Side-chain swaps in a minibinder against a DUF3304 protein

A helical tryptophan, with a tyrosine next to it in sequence, was the most distinctive residue of this site on the target, a DUF3304 domain-containing protein from Xanthomonadaceae. The binder was a 94-residue miniprotein.

Target: MKIIDNLFRRKEPKEPWPLRFDSYSFGVHCCNTLKCSVIFDRYQHSIYLDRPSGEPRPPKNWSASFGSTEAFETRGFPSPVDIKWTALDGIERETEIDLETVFPGHEILHNVPRESVDEYWATHMKHHARIYLEINDRTINIYIKARVPTNIIEDPIGCPVKIISHRDMLLAWTRTYQGE

Starting binder: GIRIEVYADEFDETAQEAVEMAAHFFFKFHPEVAEREKSRLTVILKEFDGFYLVRVEADDGNIEYFRVKLNENGDVAEIERISREEFEELEAEN

Backbone model:
Amino acid sequence: MKIIDNLFRRKEPKEPWPLRFDSYSFGVHCCNTLKCSVIFDRYQHSIYLDRPSGEPRPPKNWSASFGSTEAFETRGFPSPVDIKWTALDGIERETEIDLETVFPGHEILHNVPRESVDEYWATHMKHHARIYLEINDRTINIYIKARVPTNIIEDPIGCPVKIISHRDMLLAWTRTYQGE
Amino acid sequence: GIRIEVYADEFDETAQEAVEMAAHFFFKFHPEVAEREKSRLTVILKEFDGFYLVRVEADDGNIEYFRVKLNENGDVAEIERISREEFEELEAEN
């Protein structure tokens, strides 16, 4: 048995457009690095501080390779993401990424046409996004994945209702660092 | 607010998403439950190969039954409101 306080529904209806997340999780995947350190919200998110990360995971199960830390509802991101890594070229690099800049207004990047989005969900339900940071050699990518329910066709006899789940990871930000 | 009590054998991330989807449509079908100062949902979630069966009961006696299907990647993709009889039939057949 699990007891869940109502974390799914907003207290008051909100203007739904553009879609915005009310909460998020943050996960990190390192590949093609000799060392990798990722600090966000004062915690280390990389297991590759002192060892190579190896080759990328296969695309089919790629999102499963990300670790995650659940973040509770917040109006902002608690800190920048501090990244220090050594790519395969042996060059140590560091950068700081402000997630507020990547997701201005906490907007959800998605492929669902507005008219197809379930309006009750958009207006009354809390939205959660999964944010994934990938460090791959000299490239840093940030992806977002969110479930966006579509309109429901209901038959009075209870015919099937279909929801298109847009759980594809969409690229929100990318940068490739040169040997500069 | 609204308290949700979930009875499930396993309650991983996918099971939680199935409950969220069922609660979403329960509130869509029963908005008066969602508007009360306090309410409680009791959710029974049963996992099968490729889908969940979900029973949602509010403390006012409203009950809905759902089948929540997974796609080929194991993600929650489809929800169907079903009758009690259909719920019991699917449960017995699987």

Every structure, contact and outcome here was predicted by computer, and none was measured.

At the start, binder strand 1 paired with the target's N-terminal strand, helix 1 lay across target F8, W121, M125 and R147, and strand 5 sat against target P160, K162 and I163. Each variant carried one swap and was compared with the template, meaning the best design up to that point.

1. E20V, in binder helix 1, was inferior by the score. The glutamate had formed a salt bridge with target R147 and rested against target F8, whereas the valine variant could not be placed reliably on the target. Losing the charge pair was a plausible cause, as was valine's modest helix propensity.

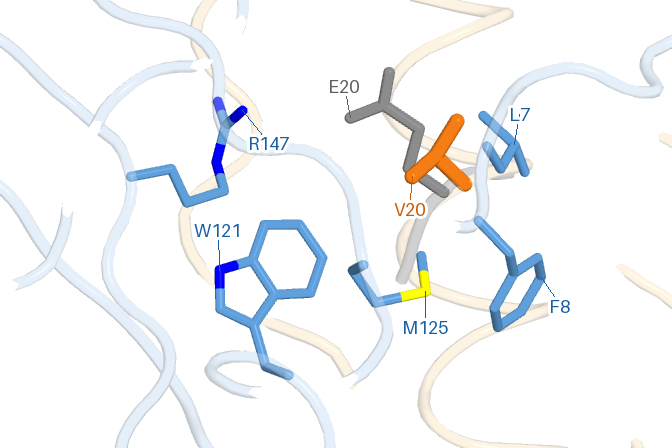
Binder E20V, with the old side chain in gray, the new one in orange, and target L7, F8, W121, M125 and R147 in blue. Each close-up shows one of several predicted models, with close polar atoms joined by dashes; the text follows the consensus of the predictions, so the two can differ.

2. R3I, in binder strand 1, also proved inferior to the template. The arginine had leaned on target I3. Isoleucine usually suits both a strand and a hydrophobic neighbor, but this variant gave no dependable model of the complex, so the contacts left the result unexplained.

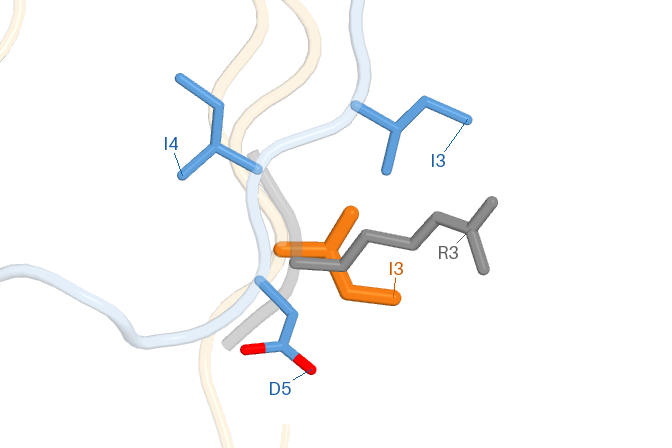
Binder R3I beside target I3, I4 and D5.

3. With A34E, in binder helix 2, the design scored as inferior. The alanine had touched target R9 and hydrogen-bonded to it through the backbone. A glutamate might have been expected to pair with that arginine, yet the binder's placement became uncertain. Possibly the position suited only a small side chain.

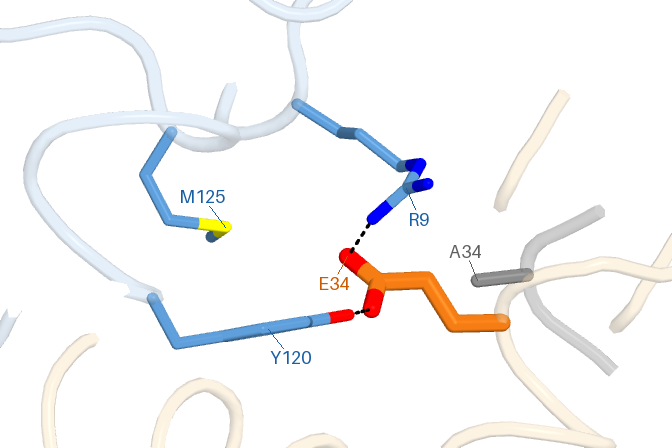
Binder A34E with target R9, Y120 and M125.

4. The score rated E78Y, in binder strand 5, inferior. The glutamate had lain against target K162, and no trustworthy arrangement emerged with tyrosine. An acid probably complemented that lysine better than a bulky, neutral ring did.

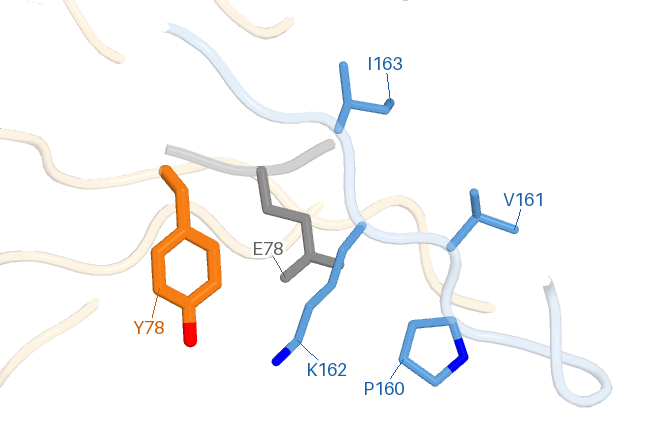
Binder E78Y near target P160, V161, K162 and I163.

5. V6W, in binder strand 1, came out inferior, leaving the starting design as the template. The valine's backbone had been hydrogen-bonded to that of target K2, while the tryptophan variant had no well-defined position on the target. A compact, beta-branched residue favors strand geometry, and the large indole may have disturbed the pairing.

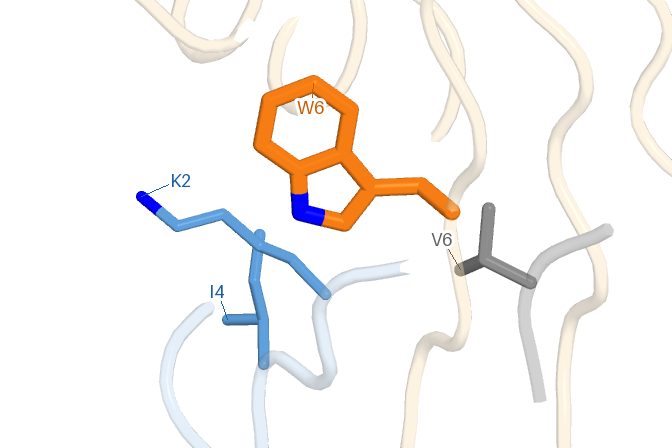
Binder V6W alongside target K2 and I4.

6. K28Y, in binder helix 1, was far superior by the score and became the template. The lysine had made a salt bridge with target D118 and touched target Y120. Tyrosine gave up both and settled against target I152 and P160, a nonpolar surface well suited to an aromatic ring. Elsewhere, binder Q16 gained contact with target L7 and F8, and binder I2 added a backbone hydrogen bond to target N6. Covering the hydrophobic patch was apparently worth more than the charge pair.

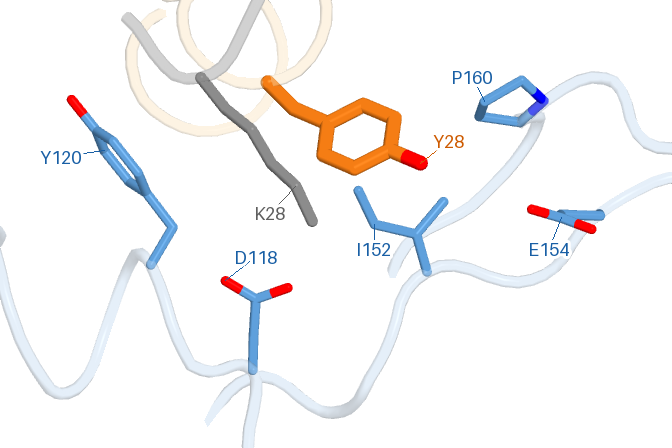
Binder K28Y among target D118, Y120, I152, E154 and P160.

7. E20V, repeated on the template carrying Y28, was far inferior by the score. This time the complex could be inspected: valine only grazed target R147, where glutamate had formed a salt bridge, and it no longer reached target F8. Binder V19 lost F8 as well, although binder E5 picked up target M1. Two setbacks on different templates suggested that this position needed glutamate's charge, its reach, or both.

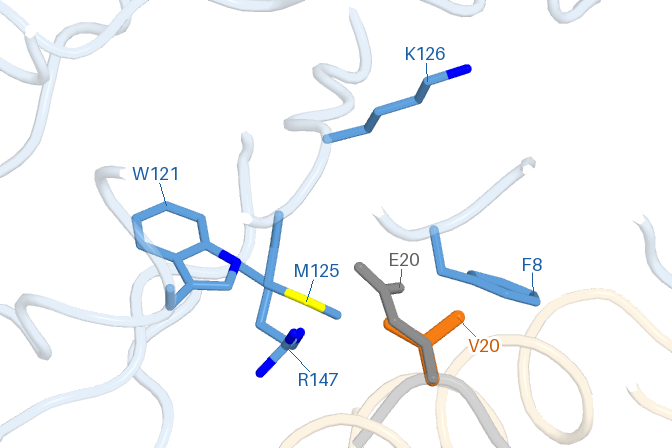
Binder E20V with target F8, W121, M125, K126 and R147.

8. H24V, in binder helix 1, gave a markedly inferior variant. The histidine had hydrogen-bonded to target D118 while nestling against that residue and target W121, M125 and P149. Valine kept only W121 and M125. Binder Q16 also lost target L7 and F8, and binder F27 lost target R9, while binder V6 gained target I4. The pocket seemed to call for a ring offering both packing surface and a polar atom.

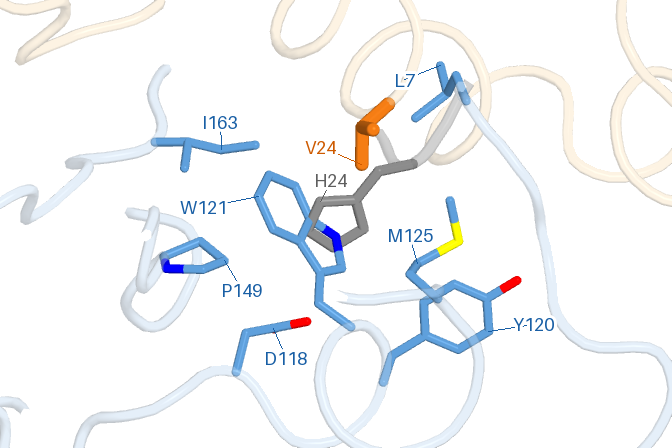
Binder H24V amid target residues including D118, W121, M125 and P149.

9. E35N, in binder helix 2, was inferior by a wide margin. The glutamate had made no consistent contact with the target, and the asparagine variant could not be positioned with confidence, so the contacts offered no explanation. An indirect effect through helix stability or overall charge was conceivable.

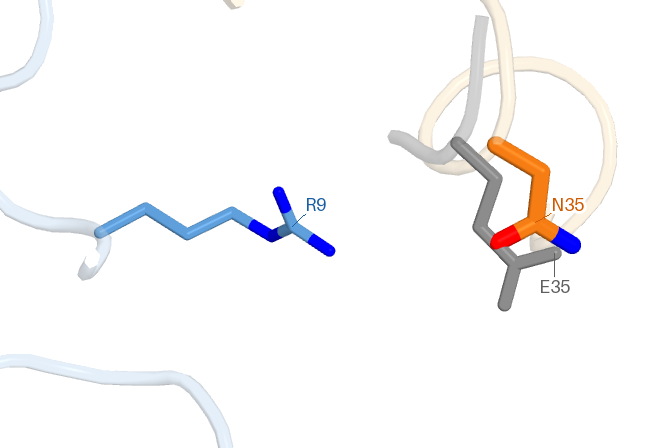
Binder E35N laid onto the template's pose, with target R9.

10. A34W, in binder helix 2, scored as far inferior. Tryptophan spread over target F8, R9, R10 and H124, but the alanine's backbone hydrogen bond to R9 disappeared. Binder I2 lost its hydrogen bonds to target N6, and target F8 exchanged binder Q16 for binder A23. Together with A34E, this suggested that a larger residue here disturbed the fit, even when it touched more of the target.

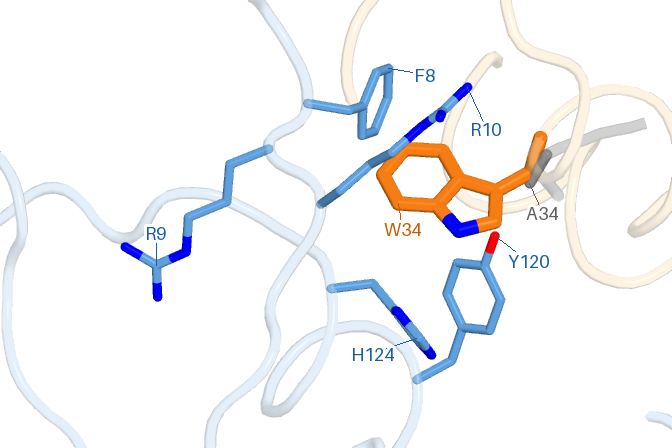
Binder A34W with target F8, R9, R10, Y120 and H124.

11. D75E, in the binder loop before strand 5, was superior by the score and was carried forward with Y28. Both acids formed a salt bridge with target K145 and lay against target R167. The contacts changed instead along binder strand 1: I2 traded its hydrogen bonds to target N6 for packing against target F8, binder I4 shifted from target F8 to target I4, and binder E5 met target M1. The extra methylene may have let the binder settle differently while keeping the charge pair.

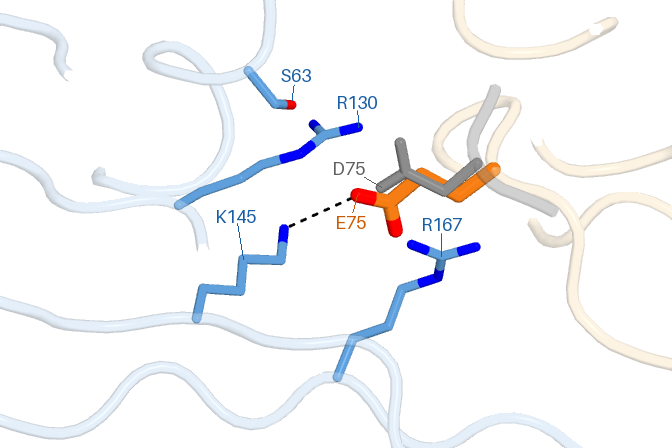
Binder D75E near target S63, R130, K145 and R167.

12. A23P, in binder helix 1, left the design far inferior to the template. Alanine had sat against target F8, whereas proline held no lasting contact. Binder I2, V19 and E20 lost target F8, I4 and L7, respectively, while binder E20, H24 and F29 gained target F8, Y120 and C159. Proline lacks the amide hydrogen that a helix relies on, so the reshuffling probably reflected distortion of the main interface helix.

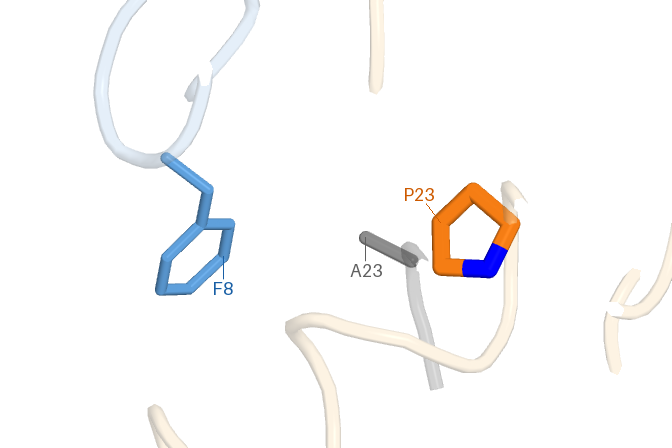
Binder A23P and target F8.

13. By the score, F29W in binder helix 1 was inferior. Phenylalanine had only brushed target C159 and P160, and tryptophan made firmer contact with P160. Meanwhile binder I2 recovered its hydrogen bonds to target N6, binder I4 replaced I2 against target F8, and binder E5 lost target M1 and I3. This largely reversed the shift seen with D75E, which may have outweighed the local gain.

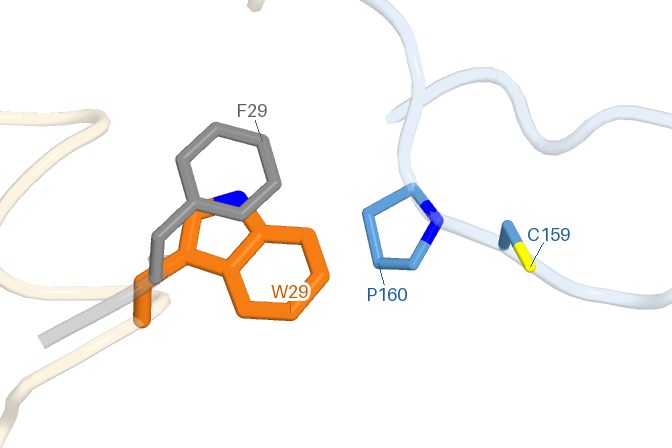
Binder F29W beside target C159 and P160.

14. E75Y, in the binder loop, turned out greatly inferior. The glutamate had paired with target K145 and rested on target R167, and with tyrosine no credible complex was predicted. Since aspartate and glutamate had both made the salt bridge, negative charge appeared to be what this basic patch required.

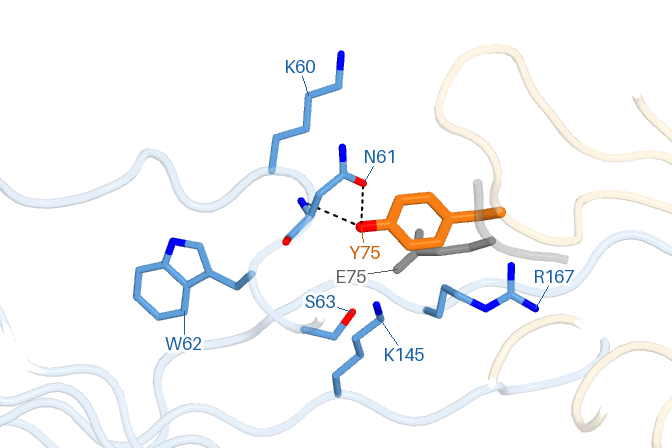
Binder E75Y with target K60, N61, W62, S63, K145 and R167.

15. V76P, in the same binder loop, was superior by the score and was kept. Valine and proline each made a backbone hydrogen bond to target R167. Elsewhere, binder E78 gained packing against target K162, and binder H24 lost contact with target I163. Proline restricts the backbone, and here it may have held the loop in a shape that suited the target, though the contacts alone did not establish that.

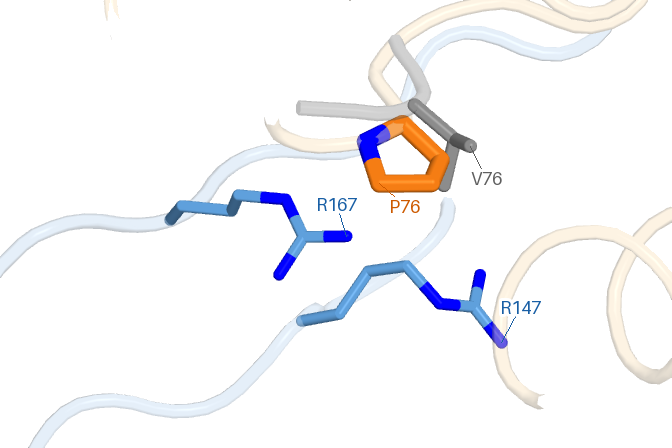
Binder V76P near target R147 and R167.

The best design overall combined K28Y, D75E and V76P. It was far superior to the start by the score, and its interface was predicted with confidence.

Final binder: GIRIEVYADEFDETAQEAVEMAAHFFFYFHPEVAEREKSRLTVILKEFDGFYLVRVEADDGNIEYFRVKLNENGEPAEIERISREEFEELEAEN

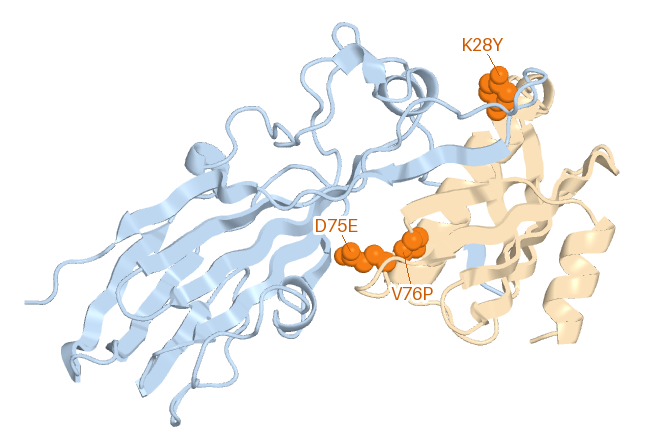
The whole final complex, with the target in pale blue, the binder in pale orange, and the side chains from K28Y, D75E and V76P as orange spheres.

Taken together, the predictions favored a binder that paired a strand with the target in two places and packed a helix across the site. Binder I4 and V6 made backbone hydrogen bonds with target I4 and K2, while binder A77, I79 and R81 did so with target S165, I163 and V161. Within those binder strands, R3, V6 and E78 were each preferred to the one alternative tried, and E78 ended in a salt bridge with target K162.

On binder helix 1, the models favored an acid at position 20 for target R147, an alanine at 23 against target F8, and a histidine at 24 for the pocket formed by target D118, W121, M125 and P149. The largest gain came from an aromatic ring at binder position 28, which joined binder F25 on target I152 and P160. In the binder loop, the preference was for an acid at 75 facing target K145, glutamate more than aspartate, followed by proline at 76.

The binder swaps to avoid, by these predictions, were those that removed the charge or hydrogen bond at 20, 24, 75 or 78, put proline inside helix 1, or added bulk at 6, 29 or 34. Binder E35 was also better kept than changed to asparagine, even though it had no steady partner on the target.